# Mutating a nanobody against an AlpA family phage regulator

Our target was an AlpA family phage regulatory protein from Methylococcaceae, or possibly one domain of it.

The target sequence: MKQFFPSTIQFRKLPDVKESTGDSRTTHYRKIQDGLMTRPVSRGGGRVAWPGYEIDAINRARVSGFRDEAIKDLVTKLHELRSLETWA

The starting nanobody: QVQLVESGGGLVQAGGSLRLSCVVSGSISSIYIMGWYRQAPGKQRELVAAILFSGITKYVDSVKGRFTISKDNAKKTVYLQMNSLKPEDTADYFCNLFGLLGSGTSVWGQGTQVTVSS

The two are predicted to dock like this:
């Protein structure tokens, strides 16, 4: 039996993120600028991706009817949690 | 209104195990993140492990493979199973709840002391 360490992260590239959120590229990056979406993680060579669980959390909050202020607080918390990802 | 109560700390020999519990009283939103933080004497408080409402868990590198965070939604309780304890794990352990209730709110417990003797 394999032991799964919960710190393993599935990354989504922009096409998959857009499919998950329904947002255009322009809207996605505007949301990042506005603090309504997390910043991407560099994958080297100019490539970026987003942790899937962050996209899912933000989508879940919007489906649940939370307004932009709450989404910004969630994004701040998700960025804080990234300090745990830099060691994996 | 929301309160967190930690328990399960104590004195344990190196190599031993402890299970910390954090019981939530009051209302919890459907969007939340719970974490265990620790603070050793003279050090800043650090995040050790976190669990999201979705079940995703995260760990600081120094405890990976030794500590497991889990939750029991029915009991409104979050656990930290601490195995293979080392003297450097000695600290006051605090539970934290971040929940969305209009805007994000953060609630802390009073802490439970863990002392690991060599």
């Amino acid at each position: 039996m394999k032991q799964f360490f919960p710190s393993t992260i599935q990354f989504r590239k922009l096409p998959d993120v857009k499919e998950s959120t329904g947002d255009s590229r322009t809207t996605h990056y505007r949301k990042i600028q506005d603090g309504l979406m997390t910043r991407p993680v560099s994958r080297g060579g100019g490539r970026v991706a987003w942790p899937g669980y962050e996209i899912d959390a933000i989508n879940r909050a919007r489906v649940s009817g939370f307004r932009d202020e709450a989404i910004k607080d969630l994004v701040t918390k998700l960025h804080e949690l990234r300090s745990l990802e830099t060691w994996a | 209104q929301v309160q967190l109560v930690e328990s399960g700390g104590g004195l344990v020999q190196a190599g031993g195990s402890l299970r910390l519990s954090c019981v939530v009283s009051g209302s919890i939103s459907s969007i939340y993140i719970m974490g265990w933080y620790r603070q050793a004497p003279g050090k800043q408080r650090e995040l050790v492990a976190a669990i999201l409402f979705s079940g995703i868990t995260k760990y600081v590198d120094s405890v990976k493979g030794r500590f497991t965070i889990s939750k029991d939604n029915a009991k409104k309780t979050v656990y930290l199973q601490m195995n293979s304890l080392k003297p450097e794990d000695t600290a006051d352990y605090f539970c934290n709840l971040f929940g969305l209730l209009g805007s994000g709110t953060s609630v802390w417990g009073q802490g439970t002391q863990v002392t690991v003797s060599s």

The site was largely helical, combining the target's hydrophobic Tyr53, Leu74 and Leu81 with its charged Arg60, Asp73, Lys77 and Glu80. All three of the nanobody's CDR loops touched it, as did some framework residues. We'll number each chain sequentially, without an antibody scheme.

Every structure and effect here came from comparing computed models, and nothing was measured. Each mutant was judged against the parent sequence, meaning the best design up to that point.

## K58L and F98Y

Relative to the parent sequence, K58L with F98Y greatly weakened the predicted association, so we kept neither.

In CDR2, Lys58 had hydrogen-bonded to the target's Tyr53 and rested against its Leu81 and Leu84. In CDR3, Phe98 had lain across the target's Asp73, Leu74 and Lys77. The mutant could not be placed reliably. Leucine cannot make that hydrogen bond, and tyrosine brings a hydroxyl that needs a partner, so either could have mattered.

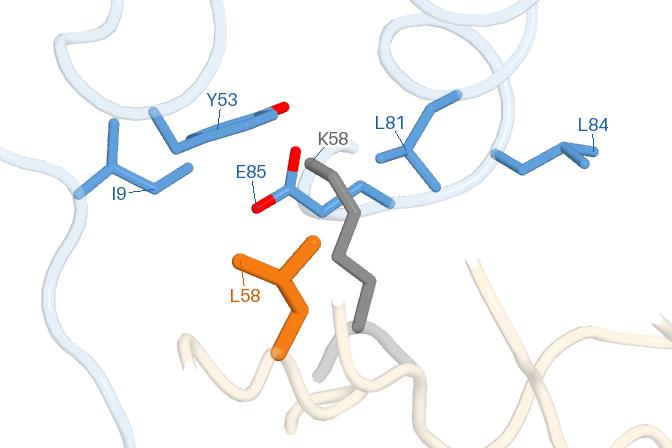
K58L near the target's Tyr53, Leu81 and Leu84, with the old side chain gray, the new one orange and target residues blue. Only one of the repeated predictions is pictured each time, with dashes for its possible hydrogen bonds; the text follows the consensus of the predictions, so the two can differ.

## I33G and K58S

With I33G and K58S installed, the nanobody was predicted to be a far inferior binder, and both were dropped.

Ile33, in CDR1, had touched the target's Lys77 and Leu81. No dependable arrangement emerged for the mutant. Both mutations shortened side chains that reached the target's Leu81, plausibly leaving too little surface to hold the helix.

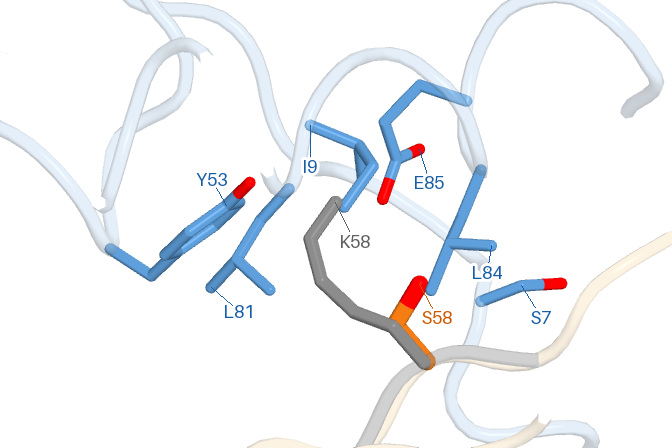
K58S overlaid on the earlier pose, near the target's Tyr53, Leu81 and Leu84.

## K58L and G104A

The predicted effect of K58L with G104A was an improvement, and this mutant became the parent sequence.

Leu58 gave up the hydrogen bond to the target's Tyr53 but nestled against its Leu81, Leu84, Glu85 and Thr86, partly greasy surroundings that may suit leucine. In CDR3, Ala104 lost the backbone hydrogen bond that glycine had made to the target's Asp73. Elsewhere, the binder's Ser30 and Asn96 gained hydrogen bonds to the target's Ser64 and Lys77, respectively. Notice that Leu58 could be accommodated, which casts suspicion on F98Y in the first mutant without isolating it.

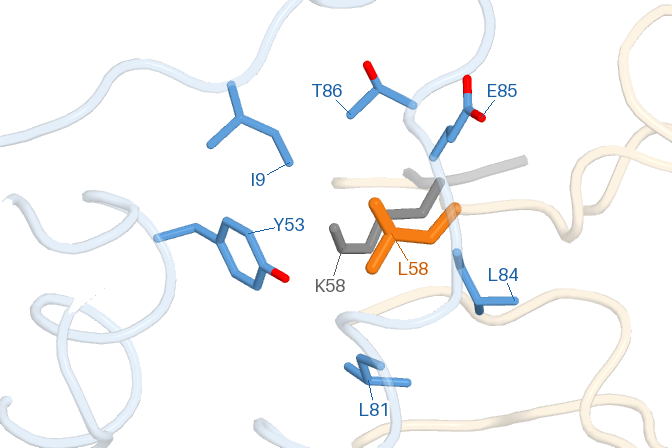
K58L among the target's Tyr53, Leu81, Leu84, Glu85 and Thr86.

## G99T

G99T strengthened the modelled association and was carried forward.

In CDR3, Gly99 had only grazed the target's Phe66, and threonine made no lasting contact, so direct contacts don't explain the gain. Nearby, the binder's Leu100 settled onto the target's Ala70, and its Ala104 onto the target's Asp73, although the hydrogen bond from the binder's Ser30 disappeared. Threonine allows fewer backbone conformations than glycine and may have steadied the loop.

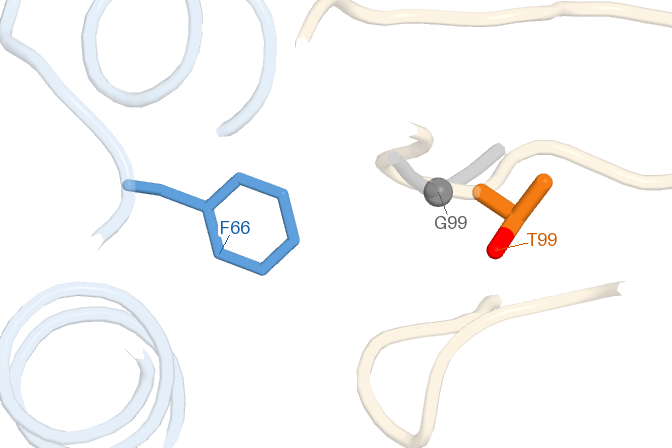
G99T beside the target's Phe66.

## I56F and G102E

Carrying I56F and G102E, the nanobody was expected to be a superior binder, and both joined the parent sequence.

In CDR2, Ile56 had touched only the target's Tyr53. The broader ring of Phe56 also reached the target's Ser7, Thr8 and Ile9. The pose shifted, and the binder's Thr57 formed hydrogen bonds with the target's Ser7. In CDR3, Glu102 lost glycine's faint contact with the target's Phe66 and Ala70. The wider CDR2 footprint is the likelier explanation, though the mutations were never separated.

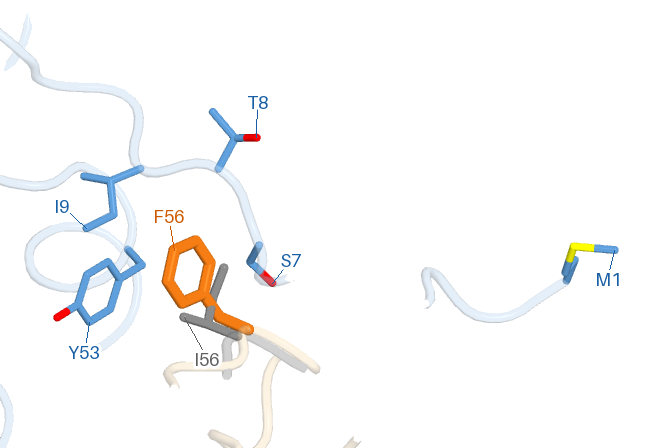
I56F with the target's Ser7, Thr8, Ile9 and Tyr53.

## Y59W and T105I

Y59W with T105I brought a reduction in predicted binding, so the parent sequence stood.

In CDR2, Tyr59 had leaned on the target's Pro6, and tryptophan reached its Ser7 as well. Position 105, in CDR3, made no stable contact with either side chain. The contacts don't account for this loss, and touching more of the target was no guarantee of a gain.

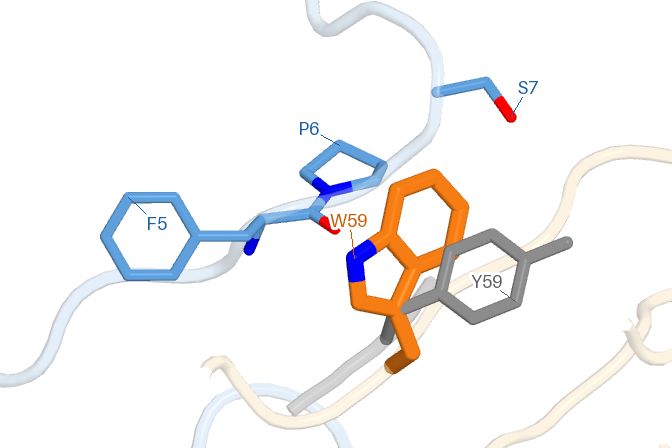
Y59W near the target's Phe5, Pro6 and Ser7.

## F98V and L100F

F98V with L100F sharply weakened the computed association, and neither was retained.

Of the target residues under Phe98, the smaller valine kept only Lys77. Meanwhile, Phe100 left leucine's place on the target's Phe66 and Ala70 and took over its Asp73, Leu74 and Lys77. So an aromatic ring still covered that patch, but apparently at the cost of the neighbouring one. The binder's Ile31 also lost touch with the target's Arg60.

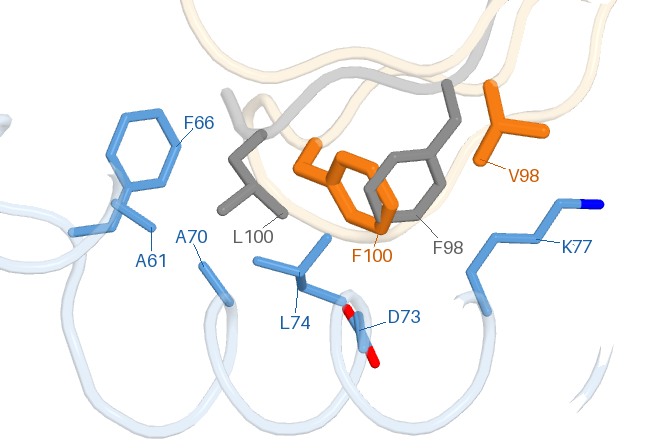
L100F and F98V with the target's Phe66, Ala70, Asp73, Leu74 and Lys77.

## L58K and F98Q

With L58K and F98Q in place, the model gave a much poorer binder, which we set aside.

The nanobody adopted a different pose altogether. Position 58 moved from the target's Tyr53 and Leu81 to its Gly65, and Gln98 merely brushed the target's Arg60 and Ser64. Lysine had fitted the original site at the start, so losing the ring at position 98 seems the stronger suspect.

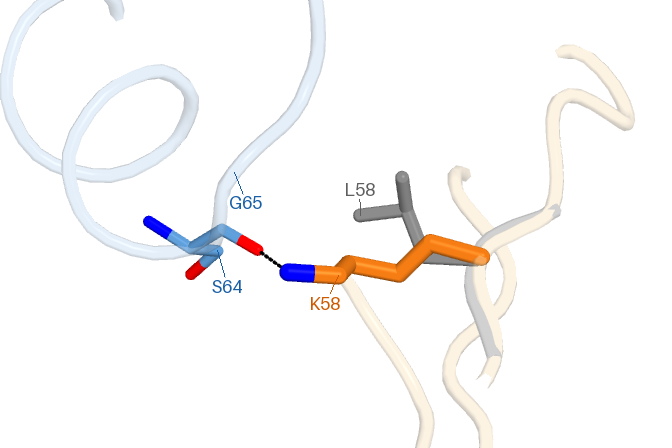
L58K near the target's Ser64 and Gly65, with the old binder overlaid on the new pose.

## L58M and F98L

The predicted effect of L58M with F98L was a large reduction in binding, and both were discarded.

These look like conservative mutations, since both positions stayed hydrophobic. Yet the model found no trustworthy placement. Perhaps shape mattered too, as leucine lacks the flat face that Phe98 laid against the target's helix, and methionine is more flexible than Leu58.

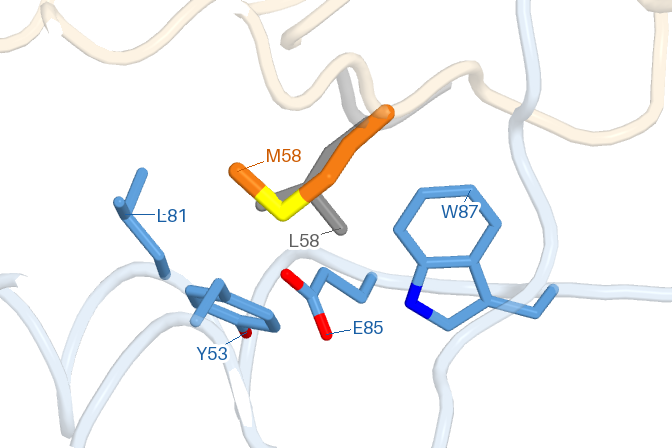
L58M near the target's Tyr53, Leu81, Glu85 and Trp87.

## L101E and A104K

Against the parent sequence, L101E with A104K weakened the predicted association and went no further.

Both sat in CDR3. Position 101 skimmed the target's Phe66 before and after. Ala104 had touched the target's Asp73, so you might expect lysine to form a salt bridge, but it made no steady contact at all. Giving up a small, close fit for unpaired charges may explain the loss.

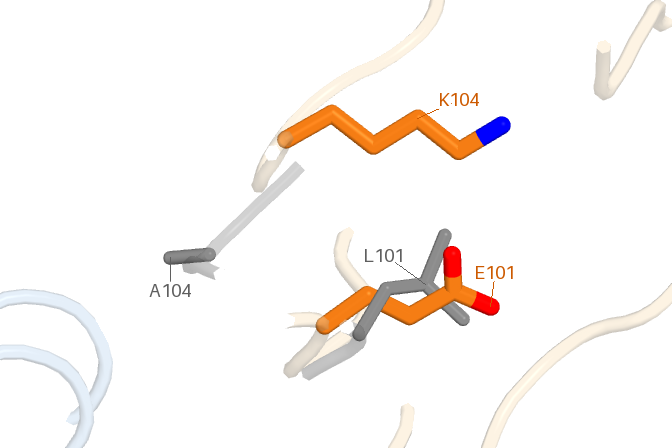
A104K and L101E, with the old binder overlaid on the new pose and no target residue close enough to draw.

## L52R and L100K

With L52R and L100K, the nanobody was modelled as a far inferior binder, so we kept both leucines.

Leu52, in CDR2, had rested on the target's Tyr53, and Leu100 on its Phe66 and Ala70. The mutant had no reliable pose to inspect. Burying charges against these largely nonpolar surfaces would presumably be costly.

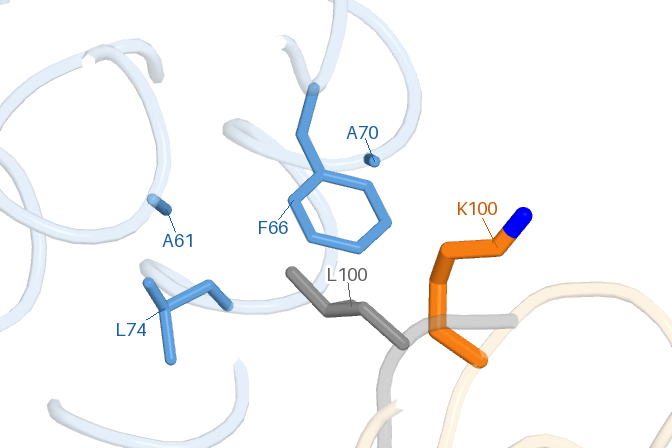
L100K overlaid on the earlier pose, near the target's Ala61, Phe66, Ala70 and Leu74.

## S29K and I31V

S29K with I31V produced a large drop in predicted binding and was not adopted.

In CDR1, Ser29 and Ile31 had both touched the target's Phe66. Lys29 hardly reached it, while Val31 stayed on the target's Arg60 and Ala61 but exchanged Phe66 for Leu74. The binder's Ile33 and Phe98 also lost contact with the target's Lys77 and Asp73, respectively. Uncovering Phe66 may have loosened the wider fit.

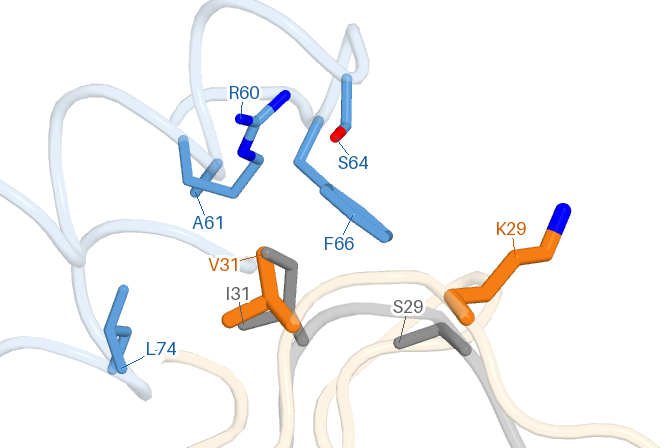
I31V and S29K with the target's Arg60, Ala61, Phe66 and Leu74.

## S30K and G55T

S30K with G55T greatly weakened the modelled association, leaving the parent sequence unchanged.

Ser30 in CDR1 and Gly55 in CDR2 had only lightly touched the target's Ser64 and Ser7, respectively, and neither replacement held a contact. The pose shifted, and the binder's Phe56 and Thr57 lost interactions with the target's Ser7. Possibly the CDR2 turn needed glycine's backbone freedom.

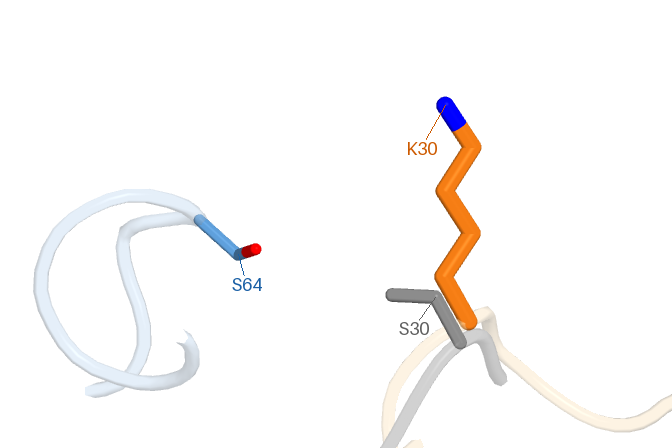
S30K beside the target's Ser64.

## F53S and L58F

Bearing F53S and L58F, the nanobody was predicted to bind far less well, and neither mutation stayed.

The binder's Phe53, in CDR2, had covered the target's Ala57 and Arg60, which serine no longer reached. Phe58 kept the target's Tyr53 and Leu81 and added its Glu85. But the pose moved, costing the binder's Thr57 hydrogen bonds to the target's Ser7, and its Tyr59 the contact with the target's Pro6. Either the missing ring or the added bulk could have displaced the loop.

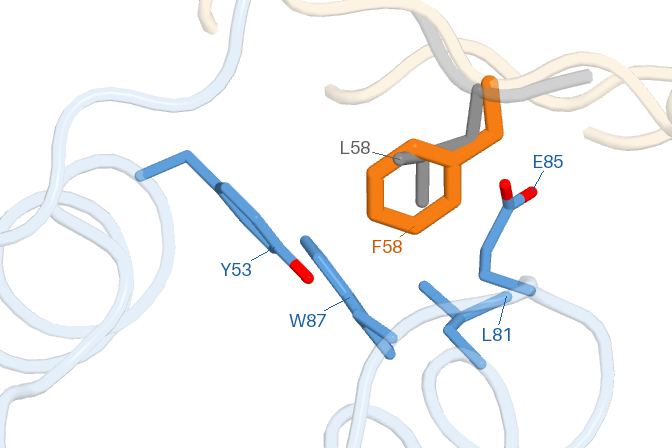
L58F with the target's Tyr53, Leu81, Glu85 and Trp87.

## Y59K and N96R

The computed effect of Y59K with N96R was a steep reduction in binding, so both were left behind.

Tyr59 had lain on the target's Pro6, and Asn96, at the base of CDR3, had hydrogen-bonded to its Lys77. The mutant's position was too uncertain to read. We can infer that arginine would face a like charge, while lysine would offer proline no ring to stack against.

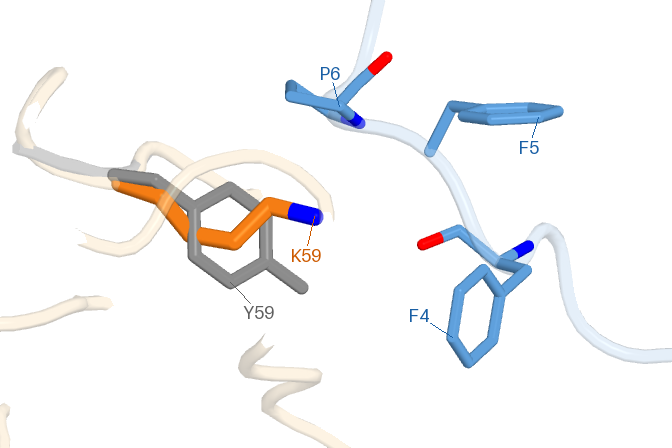
Y59K overlaid on the earlier pose, near the target's Phe4, Phe5 and Pro6.

## F56L and F98L

Relative to the parent sequence, F56L with F98L severely weakened the predicted association, and we kept both phenylalanines.

One ring had bridged the target's Ser7, Thr8, Ile9 and Tyr53, and the other its Asp73, Leu74 and Lys77. With leucines, no convincing complex emerged. The smaller side chains probably covered too little, though we can't divide the loss between them.

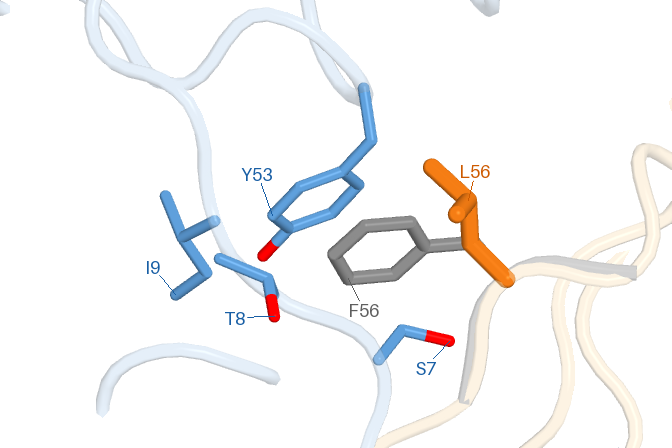
F56L overlaid on the earlier pose, near the target's Ser7, Thr8, Ile9 and Tyr53.

## S54D and S106D

With S54D and S106D installed, the nanobody was predicted to be a superior binder, and both were carried forward.

Neither serine had made a steady contact, and Asp54, in CDR2, made none either. Asp106, in CDR3, formed a salt bridge with the target's Lys77, although it also sat near the like charge of the target's Glu80. That attraction plausibly outweighed the repulsion, but S106D was not tested alone.

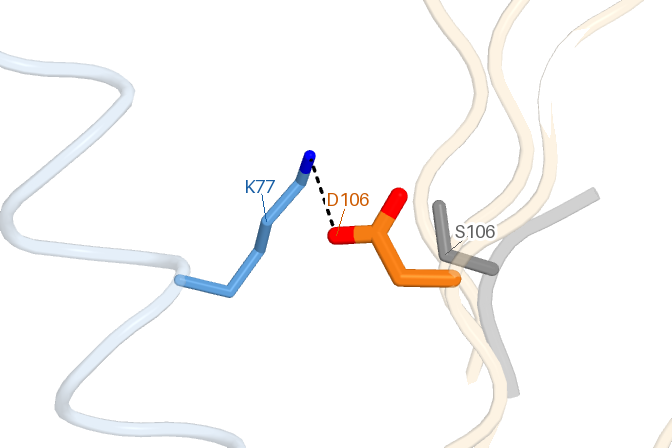
S106D beside the target's Lys77.

## The resulting design

That mutant was the best overall, combining S54D, I56F, K58L, G99T, G102E, G104A and S106D. It was predicted to bind far better than the start, with a confidently modelled interface.

Its sequence: QVQLVESGGGLVQAGGSLRLSCVVSGSISSIYIMGWYRQAPGKQRELVAAILFDGFTLYVDSVKGRFTISKDNAKKTVYLQMNSLKPEDTADYFCNLFTLLESATDVWGQGTQVTVSS

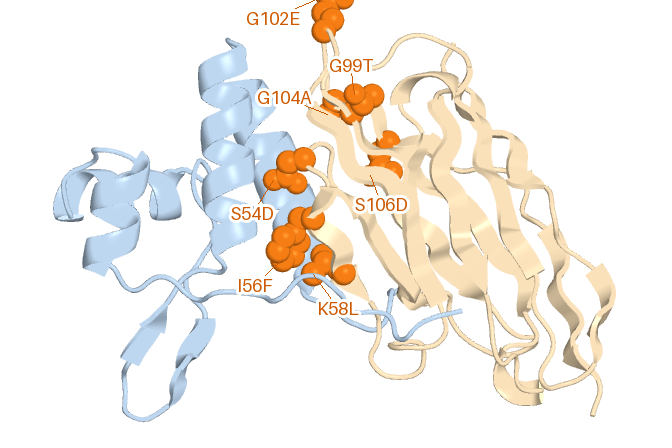
The final complex, with the target pale blue, the binder pale orange and side chains that differ from the start as orange spheres.

## What this target wants

So what did the predictions favor? Bear in mind that only G99T was tested alone.

First, they favored aromatic rings on the binder: Phe98 over the target's Asp73, Leu74 and Lys77, Phe56 between its N-terminal loop and Tyr53, Phe53 on its Ala57 and Arg60, and Tyr59 on its Pro6. Every mutant that altered Phe98 was predicted to be far worse.

Second, they favored branched hydrophobic side chains around those rings. The binder's Leu52 and Leu58 met the target's Tyr53, its Ile33 and Leu58 met the target's Leu81, and its Ile31 and Leu100 met the target's Phe66.

Third, they favored well-placed polar partners, with the binder's Thr57 on the target's Ser7, and its Asn96 and Asp106 on the target's Lys77. Within CDR3, threonine was preferred to glycine at position 99.

The predictions argued against shrinking the rings, putting charges on the hydrophobic contacts, or disturbing CDR2's hold on the target's Ser7. Every mutant that introduced lysine or arginine also lost predicted binding, a pattern that may partly reflect the target's own Arg60 and Lys77.